Scientist: The target is a Bacillota protein with a ribosomal protein eL8/eL30/eS12/Gadd45 domain, and the binder is a 76-residue minibinder.

Target sequence: MAMPHRLQTAKARAVGTRQTMRALEKGIAEVVFVAQDAEERVTRPVLELARRRGIPCVPVATMSELGKHCNINVGAATAAILRSELPRRATASG

Starting binder: SEEDEEFFDSLSKEQKALYRKLKEIAKTGSAKDVYRYARRMAKEDPSFRSPSLLSAIIDMVLDEAGFGFGYSEEEQ

Structure prediction before any mutation:
Amino acid sequence: MAMPHRLQTAKARAVGTRQTMRALEKGIAEVVFVAQDAEERVTRPVLELARRRGIPCVPVATMSELGKHCNINVGAATAAILRSELPRRATASG
Amino acid sequence: SEEDEEFFDSLSKEQKALYRKLKEIAKTGSAKDVYRYARRMAKEDPSFRSPSLLSAIIDMVLDEAGFGFGYSEEEQ
Repeated sequence: MAMPHRLQTAKARAVGTRQTMRALEKGIAEVVFVAQDAEERVTRPVLELARRRGIPCVPVATMSELGKHCNINVGAATAAILRSELPRRATASG
Repeated sequence: SEEDEEFFDSLSKEQKALYRKLKEIAKTGSAKDVYRYARRMAKEDPSFRSPSLLSAIIDMVLDEAGFGFGYSEEEQ
């Protein structure tokens, strides 16, 4: 099943670049999605921070497609699935 | 913030009007109301057809209104 479909059914998600950046900064983003046709100025900060935090980035062809996956009627440049479905046990890495 | 002021100052009069209207909607409505209005304006006015610009305006409005994480069906 494609990763973007998880966004459609996620109960905890960030929609839009500001919310996505906040989720990355707080360490609660599980995976981020980035529209390939969005302006680089908008998406580059998300990509850079996700890379530094080791968070997977999933490309989506267009802002229109990403917006549809977010169940909104406008395009979205970025979005994220959040870890509100929290891990059951502590990890040694953290 | 300084970044928000610079972004806002870069907007046209029409785009500033959209931002202000969306802020009003966000005060009493939901994130869905903001998206719905923004899409309607984008269909009616070619100056709002830049998806990246429209997305940036919406992002700023929702963030300022406190529509943070956990956006879900119940906020409809």

Where do they meet?

Colleague: The site spans the target's helix bearing T17, R18, Q19 and R22, the strand before it, and the loop around V74. All structures and binding effects here come from computation, not experiment. Each mutant is compared with its parent, the best design so far.

Scientist: What about binder changes S to F at position 55 and F to Y at position 67?

Colleague: S55, in helix 4, grazes the target around G75, and loop residue F67 grazes target Q19. Predicted affinity falls sharply, with no reliable pose. Position 55 may lack room for a ring, though either change could be responsible.

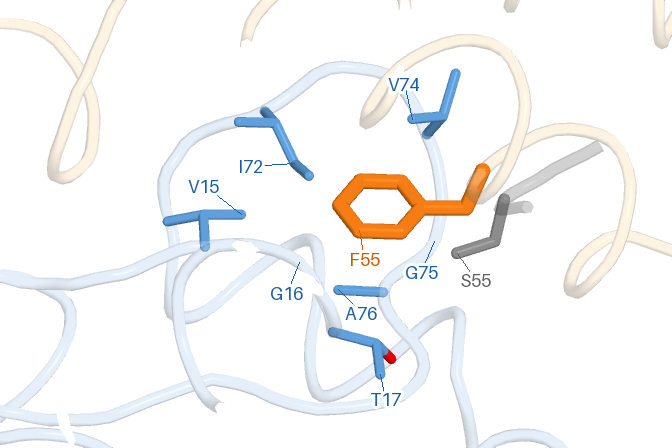
S to F at position 55 near target V74 and G75, with the old side chain gray, the new orange and target residues blue. These views use one predicted model apiece and draw its polar contacts as dashes; the text counts only contacts that most of the models share.

Scientist: And G to N at position 68, with F to M at position 69?

Colleague: In the binder's loop, G68 skims target Q19, while F69 lies against target Q19, R22, A23, K26, I28 and L82. The mutant ranks about level, so the parent stays. N68 finds no lasting partner, but M69 covers much of the same patch, suggesting a flexible hydrophobic chain can serve.

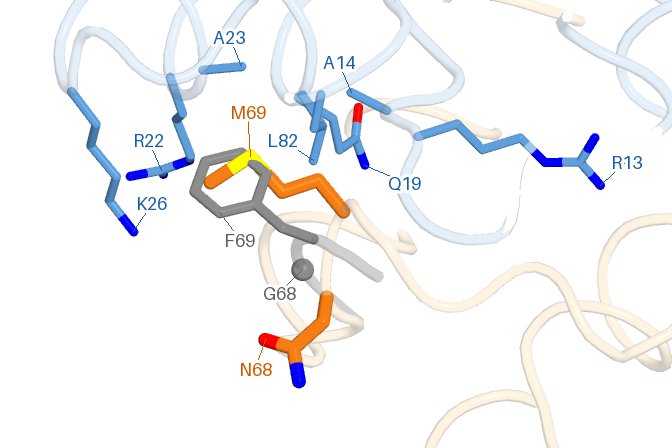
G to N at position 68 and F to M at position 69, beside target Q19, A23 and L82.

Scientist: S to Q at position 52, with G to M at position 70?

Colleague: S52, in helix 4, hydrogen-bonds to the target's E39 backbone, and loop residue G70 brushes target R13. This is a predicted gain and becomes the parent. Q52 bonds to the target's D37 backbone and meets its M63. M70 pairs backbones with target R13 and rests on V15, while binder Y71 reaches target A12. Pairing along that strand may secure the loop.

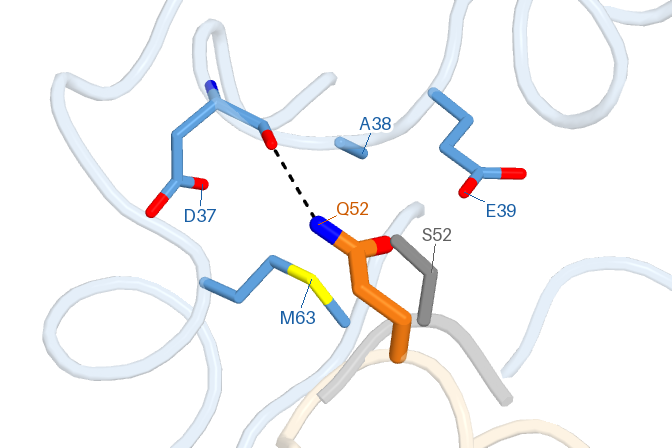
S to Q at position 52, near target D37, E39 and M63.

Scientist: S to I at position 55, and S to W at position 72?

Colleague: S55 lightly touches target M63 and G75, and loop residue S72 pairs backbones with target K11. The mutant ranks worse and cannot be placed confidently. Added bulk at either position may be the cause.

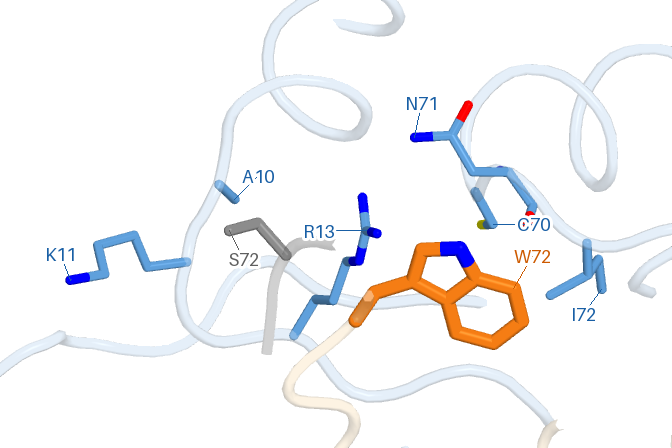
S to W at position 72, near target K11 and R13.

Scientist: How about R to Q at position 39, plus M to Y at position 60?

Colleague: R39, in helix 3, bonds to the target's N73 backbone, and M60, in helix 4, leans on target R18. Predicted affinity holds about steady, and neither change is kept. Both replacements still touch those partners, and binder F67 gains a backbone bond to target Q19. R39's lost bond seems dispensable.

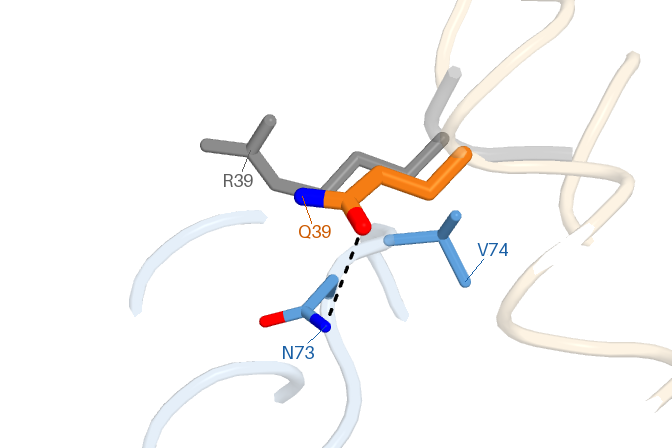
R to Q at position 39, beside target N73 and V74.

Scientist: D to N at position 59, with M to R at position 70?

Colleague: D59, in helix 4, hydrogen-bonds to the backbone of target T17 and R18, while M70 lines the target's strand. The predicted loss is large, leaving no dependable pose. Exposed backbone NH groups at a helix's start favor a negative charge, so neutralizing D59 could be costly, although R70 may contribute.

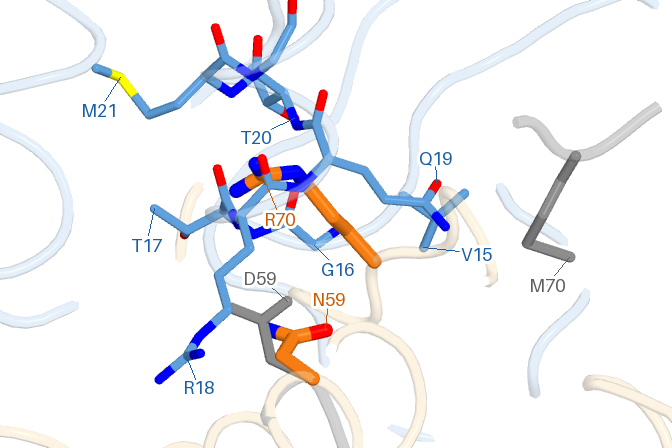
D to N at position 59 and M to R at position 70, overlaid on the parent's pose near target V15, T17 and R18.

Scientist: D to R at position 63, and F to V at position 69?

Colleague: D63, in helix 4, forms salt bridges with target R18 and R22, and F69 covers the patch around target A23. This ranks far worse, with its placement uncertain. Arginine probably repels the target's arginines, and valine may be too short for the patch.

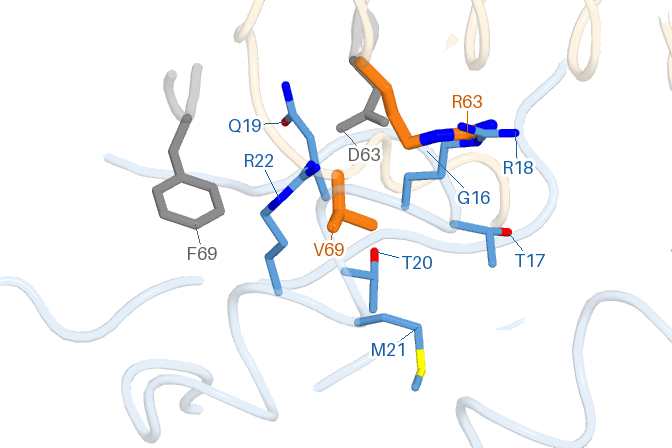
D to R at position 63 and F to V at position 69, overlaid on the parent's pose near target R18 and R22.

Scientist: What of S to Q at position 55, with S to F at position 72?

Colleague: S55 skims target M63 and G75, and S72 holds the target's K11 backbone. The mutant is inferior by the score. Q55 makes only glancing contact, while F72 keeps the bond and adds target R13, so the contacts don't explain the loss.

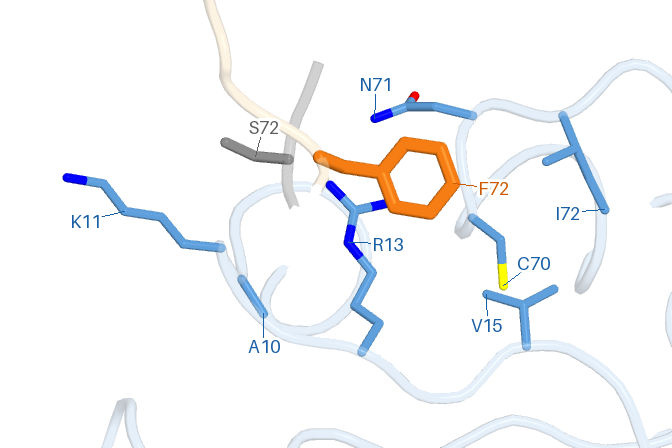
S to F at position 72, near target K11 and R13.

Scientist: D to F at position 59, and E to W at position 75?

Colleague: D59 caps the target helix at T17, and E75, in the binder's tail, grazes target K11. Predicted affinity falls steeply, and no convincing pose emerges. A likely reason is that a phenyl ring cannot replace the capping hydrogen bonds.

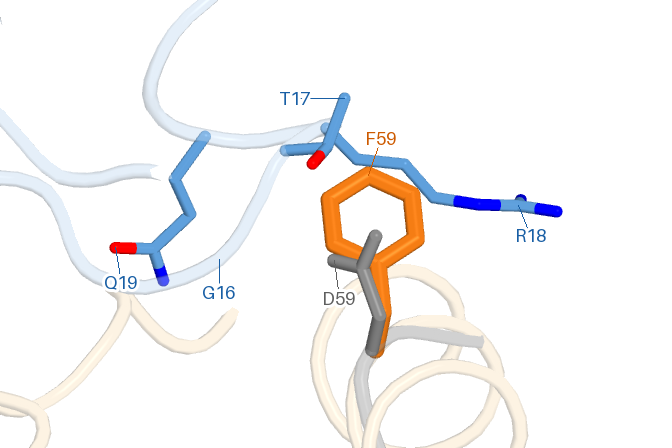
D to F at position 59, overlaid on the parent's pose near target T17 and R18.

Scientist: L to F at position 62, with M to N at position 70?

Colleague: L62, in helix 4, has no consistent target contact, while M70 engages target R13 and V15. The result is roughly a tie, and the parent remains. F62 brushes target Q19, and N70 only skims the strand, so methionine's contacts may not be essential.

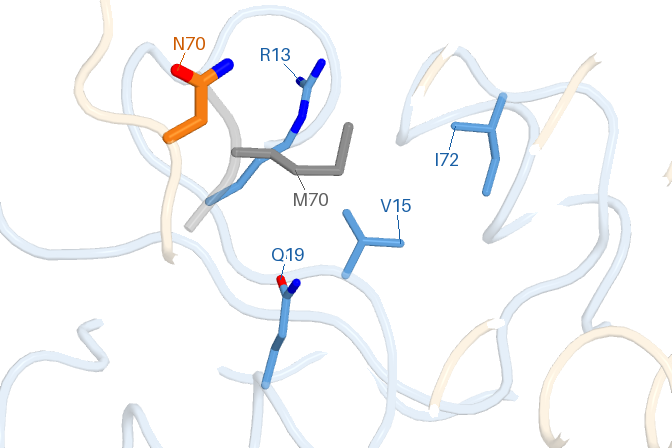
M to N at position 70, near target R13 and V15.

Scientist: D to F at position 59, paired with F to I at position 69?

Colleague: D59 bonds to the start of the target helix, and F69 lies along its side. There is a large predicted loss, without a trustworthy pose. Both F59 mutants fare alike, which points toward the missing cap without clearing isoleucine.

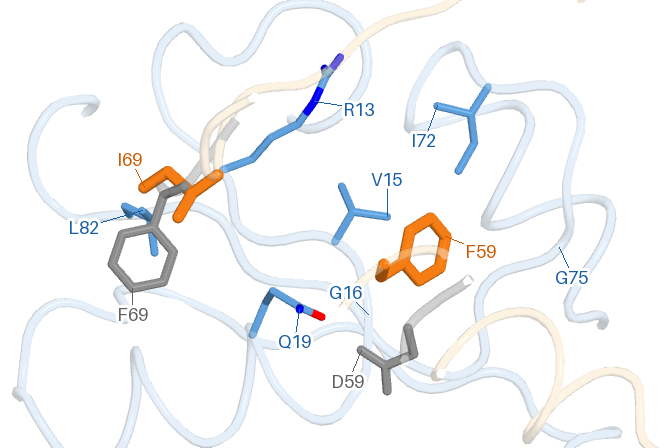
D to F at position 59 and F to I at position 69, near target G16, Q19 and L82.

Scientist: R to A at position 39, and S to A at position 72?

Colleague: R39 bonds to the target backbone at N73, and S72 at K11. The mutant ranks better, and both changes carry forward. A39 still touches N73. A72 keeps its bond, which needs no side chain, and now nestles against K11. Binder F67 also gains a backbone bond to target Q19. Small side chains may let the surfaces settle together.

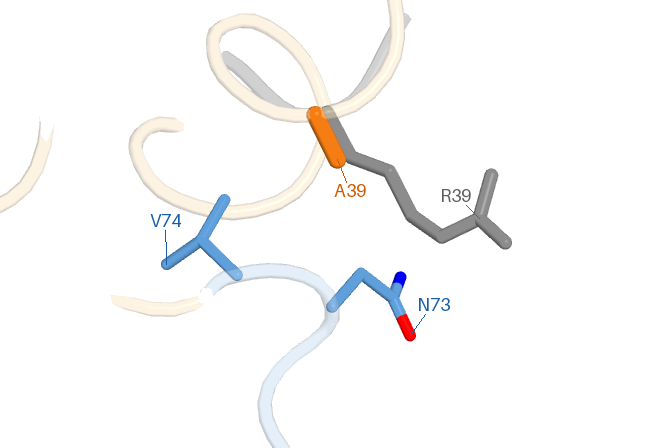
R to A at position 39, beside target N73 and V74.

Scientist: L to V at position 54, with F to Y at position 69?

Colleague: L54, in helix 4, rests on target V74, and F69 fills the patch around target A23. The ranking hardly moves, so the parent stands. V54 loses its contact and Y69 retains only target A14, which leaves the tie unexplained.

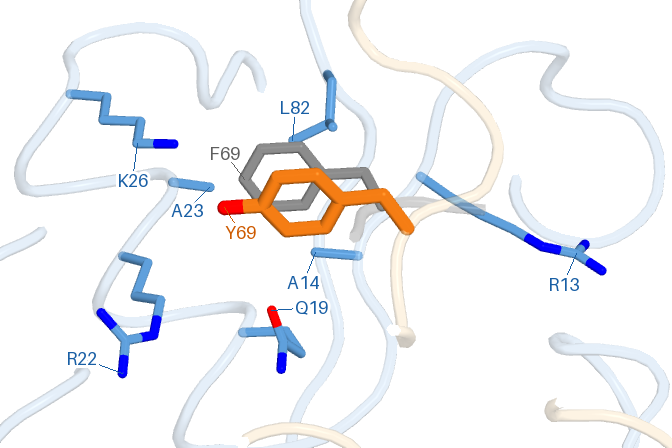
F to Y at position 69, near target A14, A23 and L82.

Scientist: A to S at position 39, and D to W at position 59?

Colleague: A39 touches target N73, and D59 caps the target helix. This mutant is far inferior by the score, and its pose is unresolved. Replacing the acid with a bulky ring is the likelier cause.

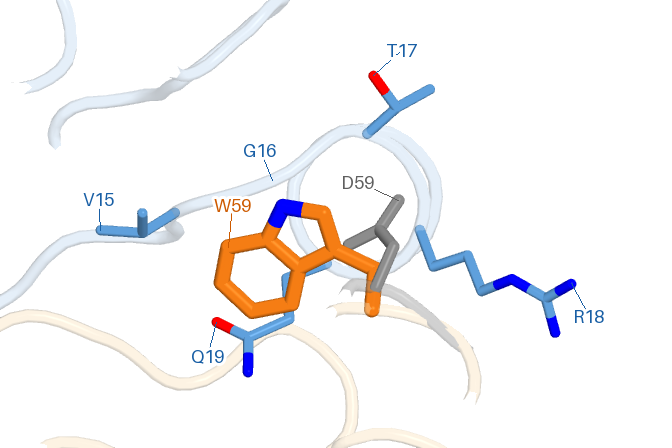
D to W at position 59, overlaid on the parent's pose near target G16, T17 and R18.

Scientist: A to Q at position 31, with K to R at position 32?

Colleague: Neither helix 3 residue touches the target consistently. Predicted affinity rises, making this the parent. Q31 hydrogen-bonds to target Q19, and R32 to the target's N71 backbone. These bonds apparently outweigh R32's nearness to the positive target R13 and the loss of binder I58's and F67's contacts.

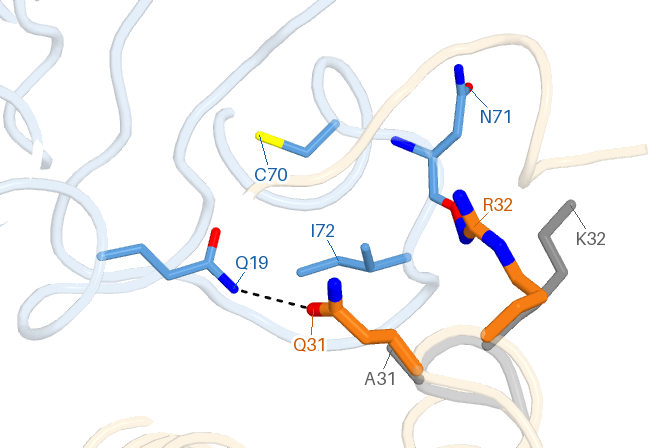
A to Q at position 31 and K to R at position 32, near target Q19 and N71.

Scientist: Q to H at position 31, and D to T at position 59?

Colleague: Q31 bonds to target Q19, and D59 to the target's T17 backbone. The mutant ranks far worse. H31 loses contact, and T59 trades T17 for a backbone bond with target Q19. Binder R32 and Q52 lose their bonds too, so despite some new packing, the interface seems to shift unfavorably.

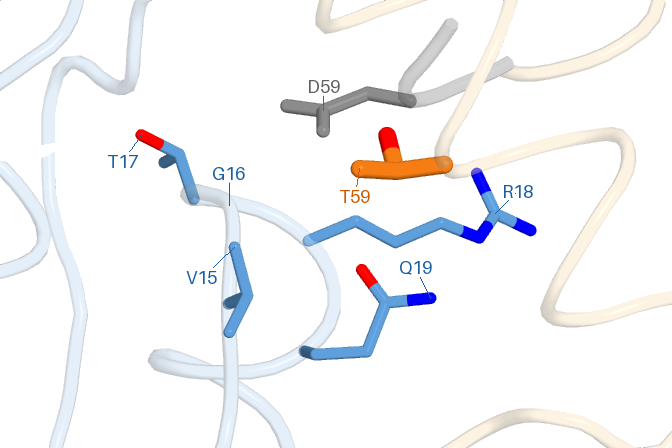
D to T at position 59, near target T17, R18 and Q19.

Scientist: D to E at position 59, and E to D at position 75?

Colleague: D59 holds the target's T17 backbone, while E75 has no stable partner here. The pair brings a predicted gain and is kept. E59 bonds to the backbones of target T17 and R18, D75 grazes target R13 and N71, and binder I58 regains target V74. Glutamate plausibly preserves the cap's charge with better reach.

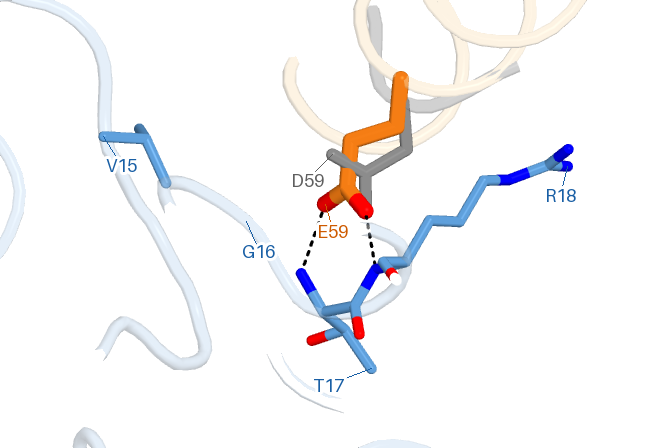
D to E at position 59, near target G16, T17 and R18.

Scientist: Which design is best overall?

Colleague: That mutant, which ranks far better than the start: SEEDEEFFDSLSKEQKALYRKLKEIAKTGSQRDVYRYAARMAKEDPSFRSPQLLSAIIEMVLDEAGFGFMYAEEDQ

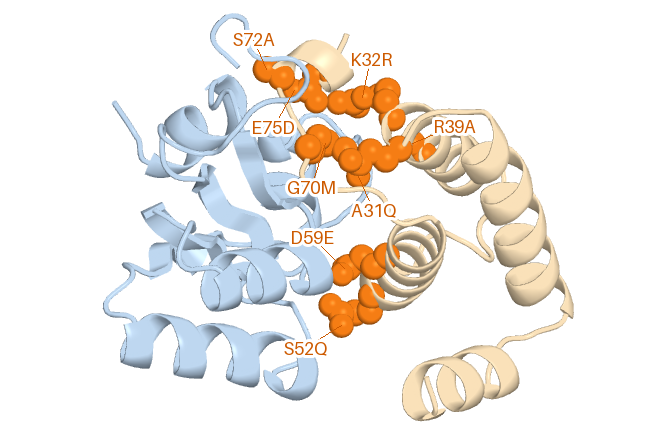
The final complex, with the target pale blue, the binder pale orange and side chains that differ from the start as orange spheres.

Scientist: So what does this target want from a binder?

Colleague: Changes came in pairs, so individual roles are inferred. The predictions favor an acid at position 59, preferably glutamate, to cap the target helix, and aspartate at 63 facing target R18 and R22. They favor a large hydrophobic residue at 69, where methionine and tyrosine appear tolerated in place of phenylalanine, and backbone pairing from 70 and 72 to the target's strand. Binder Q31, R32 and Q52 add support, with alanine suiting 39 and 72. They disfavor removing the acid at 59, and less certainly a positive charge at 63, valine or isoleucine at 69, and bulk at 55 or 72.